The target is a biotin/lipoyl-containing protein from Desulfobulbus.

Target sequence: MNAISRYKVTVDGITYHVQVEDETGEVSEVRRSDQPAAEGGASGKTVEVRTHLPGNIYEVLCAEGDRVKKGETVVILEAMKMESPIYATEDGVVKSVEVSKGQTVTAGQVLVTLG

Starting minibinder sequence: SLLEEAVKRVKRIIDNHLEENREEILALSEEQVDHLFPWMEEYYKRKLSKLEAEIAKEILKVKREEVKREIRSQ

Structure prediction before any mutation:
């Protein structure tokens, strides 16, 4: 049973349509975002985890030889004054770490490879 | 109303955030903007209450299109 309340709020000449879910909103909110899938290497053995945006490496959370699962954070990127986790796109073992804490990266740059 | 106050508060937060990073944002391609805004939504989901995050989601839809238009006009 879903109770959804919908409101229209105008602020600065712009009208926003806000939905408030209340009593049964415990659906796992988990239709996970799909960042458009990284086009990692399709050779089947090596997967490249790349950034979609330029930024600075805030932290590297994996090392060569580590086993990781899809969805596990491997790098934290800082861009636009936001820290954002970069996730492993597939299960695998970290084959190489291409970046270091404090490094500036560009869009599309490989951060980690999985094998 | 309390909802209007919440919208104003969240809008101010987002407007300030975008303005602080204006040069960087306007240097992005439209494709990169389409990656940025879902990322901002997830960021606010972590930082704000559930109601405020829903408000931010709606504000960001508007801002995303405004930014894309501004990039096109450069």
């Amino acid at each position: 049973m879903n109770a959804i309340s919908r409101y229209k709020v105008t602020v600065d000449g712009i009208t926003y349509h806000v939905q408030v879910e209340d009593e049964t909103g415990e659906v796992s909110e988990v239709r996970r975002s799909d960042q458009p899938a990284a086009e990692g290497g399709a050779s089947g053995k090596t997967v490249e985890v790349r950034t979609h945006l330029p930024g600075n490496i805030y932290e590297v959370l994996c090392a060569e030889g580590d086993r990781v699962k899809k969805g596990e954070t491997v790098v934290i990127l800082e861009a636009m004054k936001m820290e954002s986790p970069i996730y492993a796109t597939e299960d695998g073992v970290v084959k190489s770490v291409e970046v270091s804490k404090g490094q500036t990266v560009t869009a599309g740059q490989v951060l980690v490879t999985l094998g | 109303s309390l909802l209007e106050e919440a919208v104003k508060r969240v809008k101010r937060i987002i407007d300030n955030h975008l303005e602080e990073n204006r040069e960087e944002i306007l240097a992005l391609s439209e494709e990169q903007v389409d990656h940025l805004f879902p990322w901002m939504e997830e960021y606010y989901k972590r930082k704000l209450s559930k109601l405020e995050a829903e408000i931010a989601k709606e504000i960001l839809k508007v801002k995303r299109e405004e930014v894309k238009r501004e990039i096109r006009s450069q």

All structures here are predicted, and every binding outcome is computed from them rather than measured.

The first mutant has tyrosine in place of the binder's Leu3. Predicted binding is essentially unchanged, and the starting design remains the baseline. From helix 1, the leucine rests against the target's strand residues Tyr7 and Val9, whereas the tyrosine finds no steady partner. Binder Val7 and Gln32 also lose contacts, apparently at little cost.

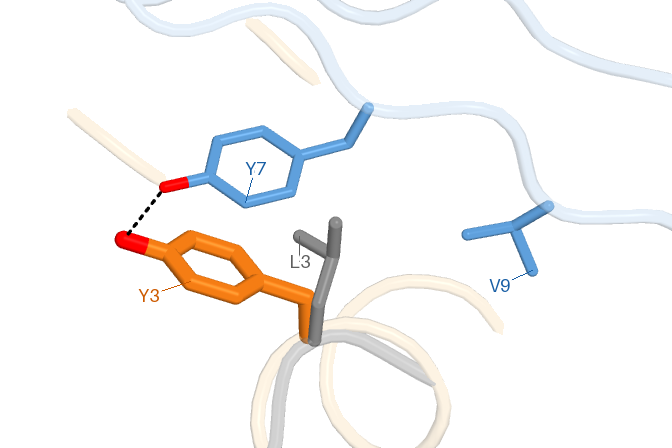
Tyrosine in place of Leu3 near target Tyr7 and Val9, with the old side chain gray, the new one orange and the target's residues blue. In every panel, a dashed line is a polar contact in that particular model; some don't hold up in repeat predictions, and the text doesn't count them.

Lysine in place of Pro38 and histidine in place of Trp39, both in helix 2, are together predicted to stabilize the complex, and this mutant becomes the baseline. Position 38 has no steady target contact before or after. The histidine keeps the tryptophan's packing against target Leu53 and Ser84 but gives up the contact with Ala79 and the hydrogen bond to Ser84. Removing a proline may regularize the helix, or a smaller ring may fit more easily; neither mutation can be credited alone.

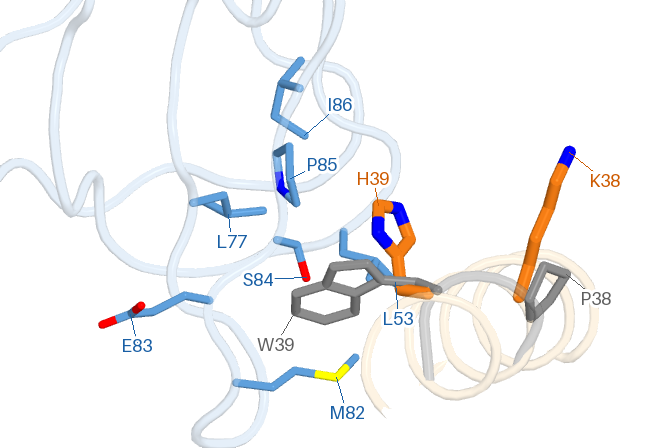
Histidine in place of Trp39 and lysine in place of Pro38, with target Leu53, Met82 and Ser84.

Tyrosine in place of His39 leaves predicted binding about where it was and is not kept. The phenol ring still meets target Leu53 but no longer Ser84, so its added bulk gains no new partner.

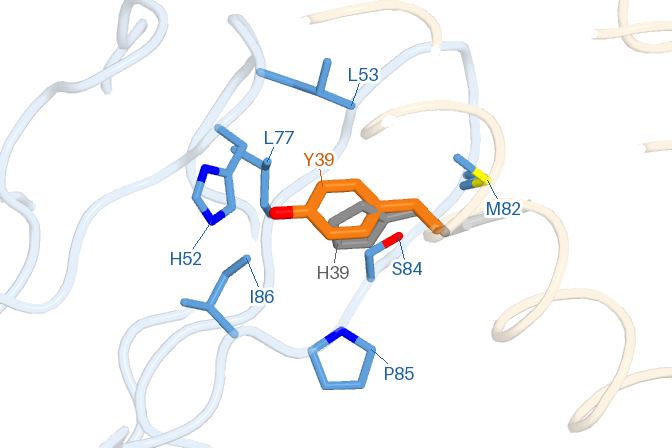
Tyrosine in place of His39, beside target His52, Leu53 and Ser84.

With glutamate in place of Leu28, in the loop between helices 1 and 2, binding is predicted to diminish sharply, and the baseline stands. The leucine lies against target Pro54 and Met80, while the mutant cannot be placed on the target with confidence. A likely cause is the cost of burying a carboxylate against two nonpolar side chains.

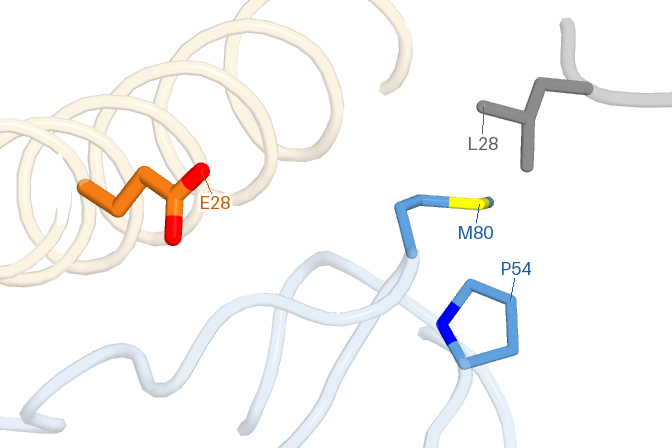
Glutamate in place of Leu28, overlaid on the earlier design's pose, with target Pro54 and Met80.

A mutant with valine in place of both Glu4 in helix 1 and Leu36 in helix 2 is predicted to destabilize the complex greatly and is discarded. Binder Val4 only grazes target Val9, against which the glutamate packs, and binder Val36 still reaches target Leu53 and Met80. These modest changes, along with contacts gained elsewhere, do not explain so large a loss. Valine's low helix propensity may contribute at either site.

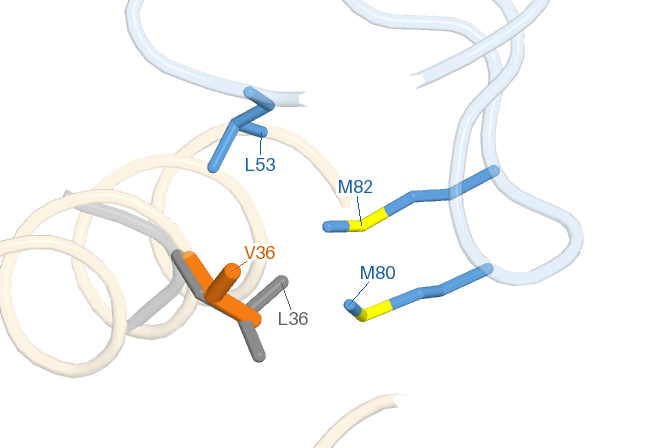
Valine in place of Leu36, facing target Leu53, Met80 and Met82.

Glutamate in place of Arg46 in helix 2, combined with arginine in place of Lys50 in helix 3, is predicted to diminish binding, so neither is retained. Binder Arg46 donates a hydrogen bond to the backbone of target Glu83 and lies against Pro85; glutamate does neither. Binder Arg50 turns a packing contact with target Glu21 into a salt bridge, which seems insufficient compensation.

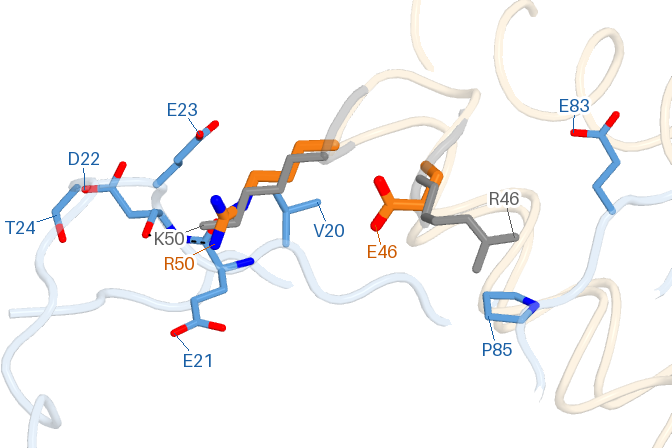
Glutamate in place of Arg46 and arginine in place of Lys50, with target Glu21, Glu83 and Pro85.

Pairing histidine in place of Tyr43 with tyrosine in place of Arg46 is predicted to destabilize the complex, and the baseline is unchanged. In helix 2, His43 preserves the contact with target Met82 and adds a hydrogen bond to the Glu83 backbone. Binder Tyr46 loses the arginine's bond to that backbone but stays on target Pro85 and bonds to Tyr87. Binder His39 gains contacts too, so the richer network does not account for the outcome.

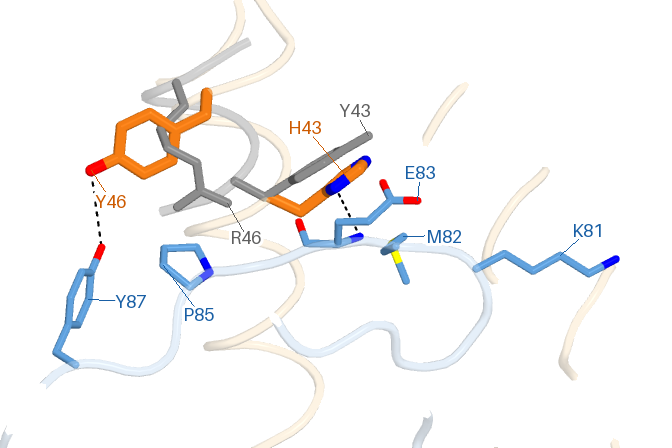
Histidine in place of Tyr43 and tyrosine in place of Arg46, with target Met82, Glu83, Pro85 and Tyr87.

Isoleucine in place of Arg46, on its own, is predicted to diminish binding and is dropped. Packing against target Pro85 survives, but a hydrocarbon side chain cannot hydrogen-bond to the Glu83 backbone. The bond from binder His17 to the backbone of target Met80 also disappears. Nonpolar contact alone appears inadequate at position 46.

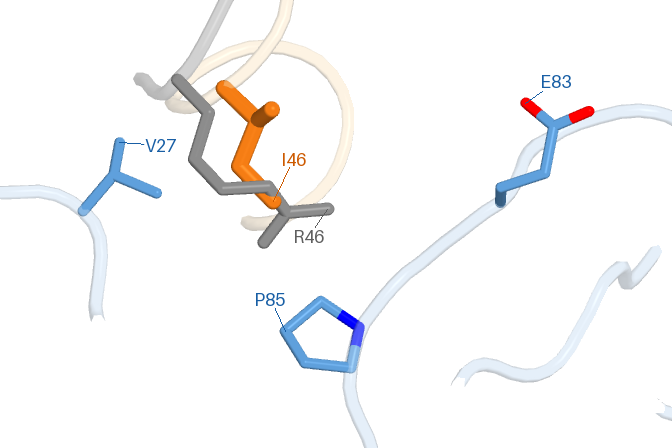
Isoleucine in place of Arg46, near target Val27, Glu83 and Pro85.

In helix 1, tryptophan in place of Glu24 is predicted to boost binding and joins the baseline. The glutamate touches only target Met80, whereas the indole spreads across Pro54, Ala79 and Met80. Binder His17 and Met40 now also pack against that methionine, although Leu28 loses it. A broad aromatic face probably covers these nonpolar residues better than a charged side chain can.

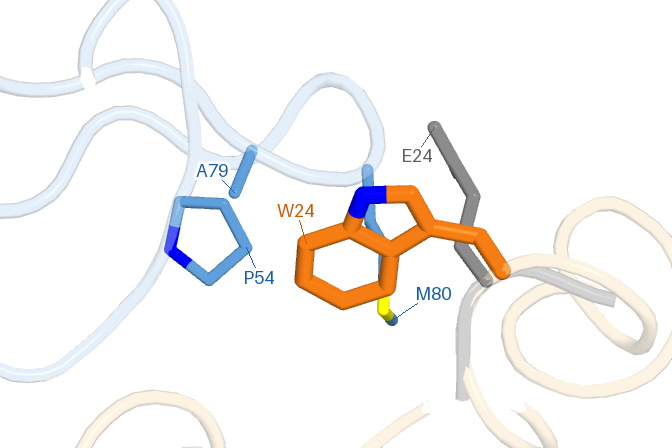
Tryptophan in place of Glu24, with target Pro54, Ala79 and Met80.

Tryptophan in place of Tyr43 is predicted to destabilize the complex, and the tyrosine stays. The larger ring still meets target Met82, but the binder shifts: its Gln32 reaches target Ala107, while its Leu3 and Glu4 leave the target strand bearing Tyr7 and Val9. Extra bulk here may disturb the seating of the whole binder.

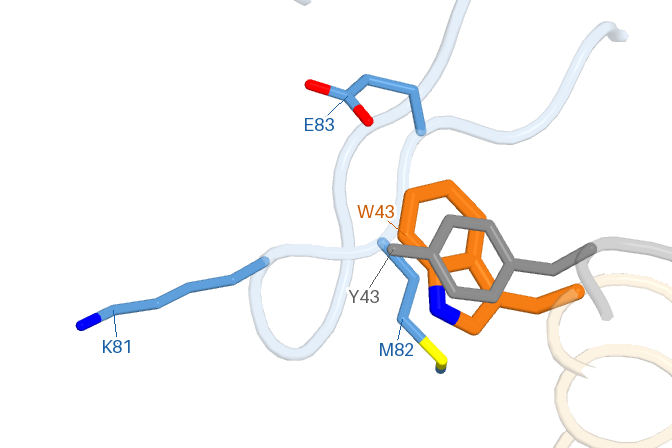
Tryptophan in place of Tyr43, beside target Lys81, Met82 and Glu83.

With isoleucine in place of Tyr43, binding is predicted to diminish severely, and the mutant is set aside. Again the contact with target Met82 persists, the binder moves, and its Leu3 and Glu4 lose their strand contacts. Hydrophobicity thus seems insufficient at position 43, where tyrosine's size and shape may help set the binding orientation.

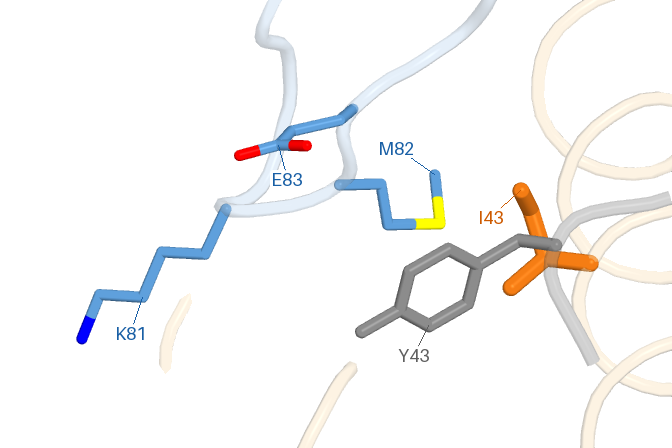
Isoleucine in place of Tyr43, beside target Lys81, Met82 and Glu83.

Alanine in place of Arg46 is predicted to destabilize the complex and is not carried forward. A methyl group reaches neither the backbone of target Glu83 nor the ring of Pro85, which suggests that the arginine's length and polar tip do useful work.

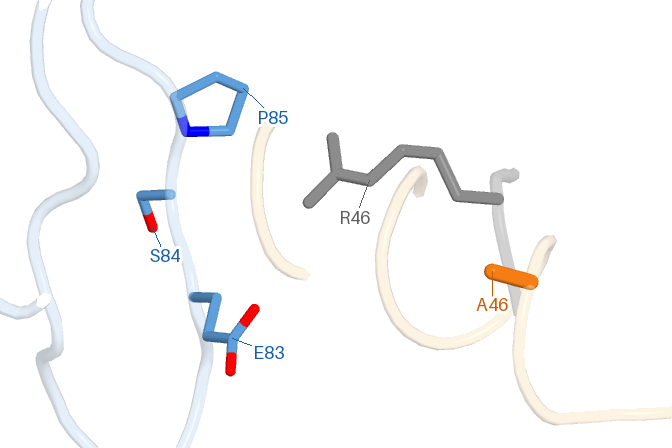
Alanine in place of Arg46, with target Glu83, Ser84 and Pro85.

For glutamate in place of His35 plus tryptophan in place of His39, both in helix 2, the prediction is diminished binding, and the baseline holds. Binder Glu35 keeps the contacts with target His52 and Leu53. The tryptophan packs more widely than the histidine, adding target Glu78, Ala79, Met82 and Glu83, and hydrogen-bonds to Ser84 and the Glu83 backbone. However, the binder is displaced, and its Leu3 and Glu4 come off the target. The local gain may cost the overall fit, though the two mutations are not separated.

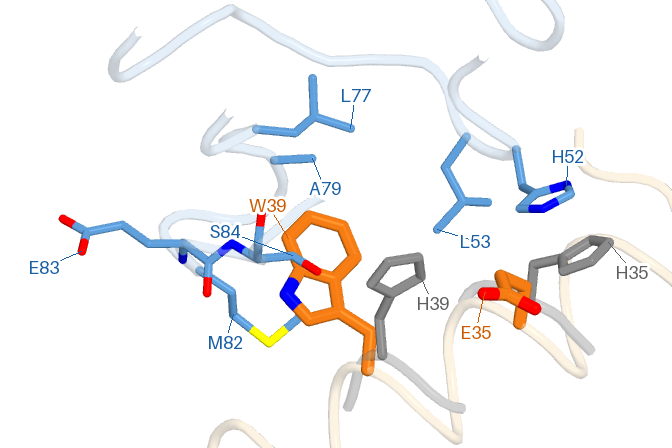
Glutamate in place of His35 and tryptophan in place of His39, with target His52, Leu53, Glu83 and Ser84.

Phenylalanine in place of Leu36 together with lysine in place of Arg46 is predicted to destabilize the complex drastically; both are rejected. In the baseline, the leucine sits against target Leu53 and Met80 and the arginine engages Glu83 and Pro85, but the mutant yields no reliable binding arrangement. The ring may crowd the leucine's site, and lysine may mimic arginine poorly, but their shares are unknown.

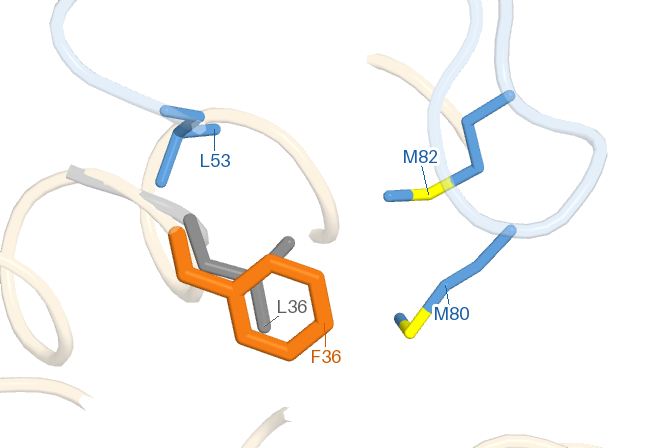
Phenylalanine in place of Leu36, with target Leu53, Met80 and Met82.

Methionine in place of Arg46 is predicted to diminish binding, so arginine remains. The long, flexible side chain keeps the contact with target Pro85 but lacks the hydrogen bond to the Glu83 backbone. As with isoleucine and alanine, that missing bond is a plausible cause.

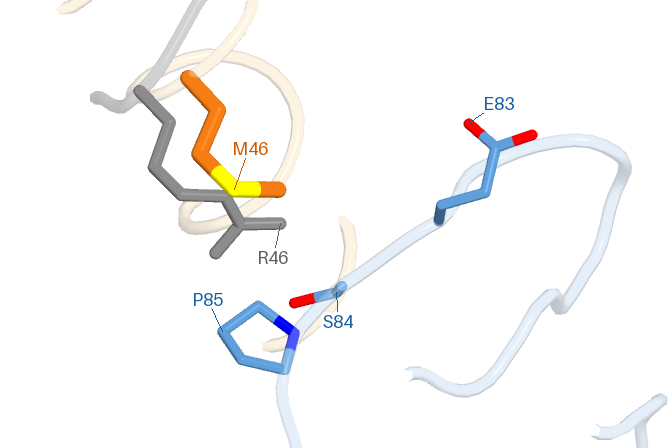
Methionine in place of Arg46, with target Glu83, Ser84 and Pro85.

A mutant carrying glutamate in place of Trp24 and proline in place of Lys50 is predicted to destabilize the complex and is not adopted. Position 24 loses target Pro54 and Ala79, and target Met80 regains binder Leu28 while parting from His17 and Met40. Neither residue at position 50 holds a steady contact. The loss fits the undoing of the earlier aromatic gain, although proline may also distort helix 3.

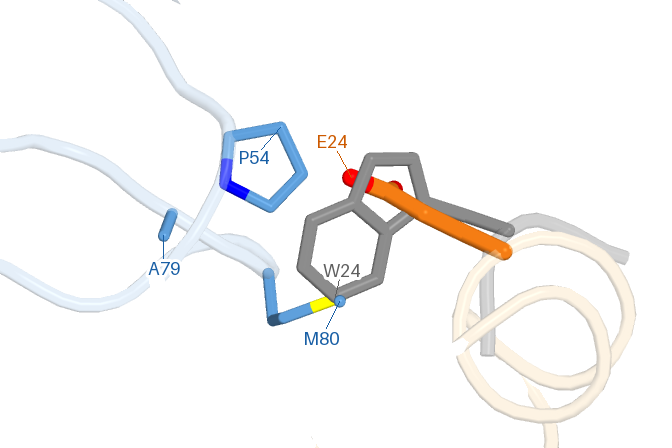
Glutamate in place of Trp24, with target Pro54, Ala79 and Met80.

In helix 3, aspartate in place of Glu58 and valine in place of Glu66 have little net effect on predicted binding, and the baseline is retained. Binder Glu58 only brushes target Tyr16 and His17, whereas the aspartate packs against target His17 and Val18 and bonds to the Gln19 backbone. Position 66 loses a marginal contact with target Ile14, and binder Val7 loses target Tyr16. The gains and losses may cancel.

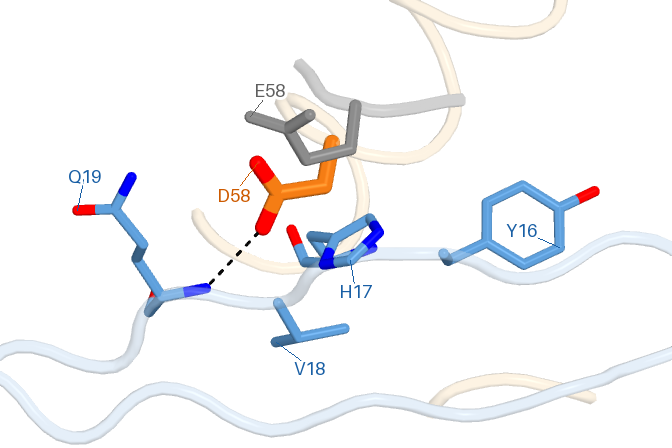
Aspartate in place of Glu58, along target Tyr16, His17, Val18 and Gln19.

Asparagine in place of His39 is predicted to boost binding, and this mutant becomes the baseline. The small amide stays against target Ser84 and releases Leu53, which binder Gln32 now contacts. No new hydrogen bond appears, so the contacts explain little; a compact polar residue may simply let helix 2 settle more comfortably.

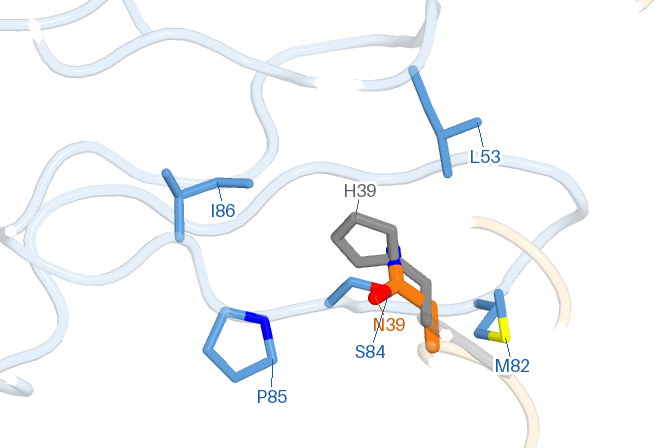
Asparagine in place of His39, with target Leu53, Met82 and Ser84.

With phenylalanine in place of Trp24, the complex is predicted to be about as stable as before, and tryptophan is kept. The phenyl ring covers the same target residues, Pro54, Ala79 and Met80, while binder Lys8 loses its contact with target Val11. The benefit at position 24 therefore seems to come from a nonpolar ring and not to require the indole itself.

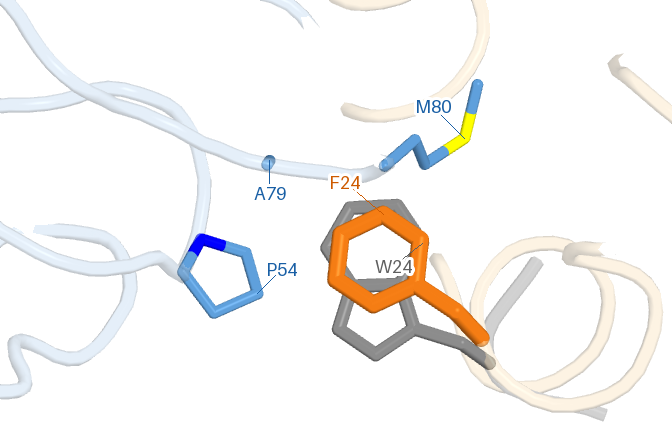
Phenylalanine in place of Trp24, with target Pro54, Ala79 and Met80.

The best design overall carries tryptophan in place of Glu24, lysine in place of Pro38 and asparagine in place of Trp39. Together these mutations are predicted to boost binding greatly over the starting design, and the interface is modelled with confidence.

Final sequence: SLLEEAVKRVKRIIDNHLEENREWILALSEEQVDHLFKNMEEYYKRKLSKLEAEIAKEILKVKREEVKREIRSQ

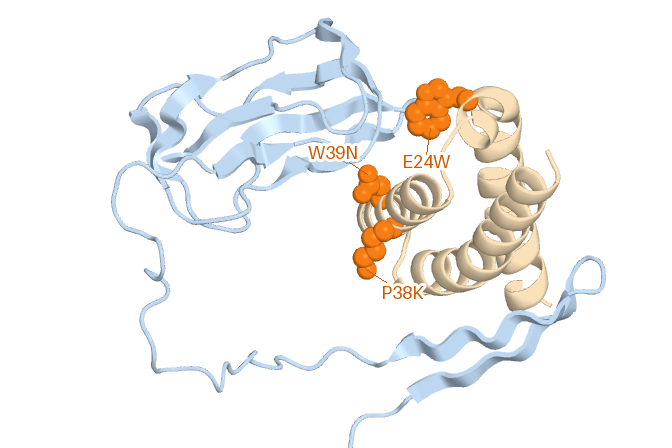
The whole final complex, with the target pale blue, the binder pale orange and the side chains that differ from the start as orange spheres.

The predictions favor a binder that surrounds the target's Leu53, Pro54, Ala79, Met80 and Met82 with well-fitted, largely nonpolar side chains: tryptophan or phenylalanine at position 24, leucine at 28, tyrosine at 43 and, on the evidence of double mutants only, leucine at 36. Beside this patch they favor arginine at 46, which hydrogen-bonds to the backbone of target Glu83, and a compact asparagine at 39, tested with lysine replacing proline at 38. Helices 1 and 3 add packing along the target's strands, where the mutations tried at positions 3, 58 and 66 make little difference. The predictions argue against glutamate at 24 or 28, a bulkier or branched residue at 43, and any of the tested replacements for Arg46. They also caution against pursuing extra local contacts when these come with a shift that lifts helix 1's first residues off the target.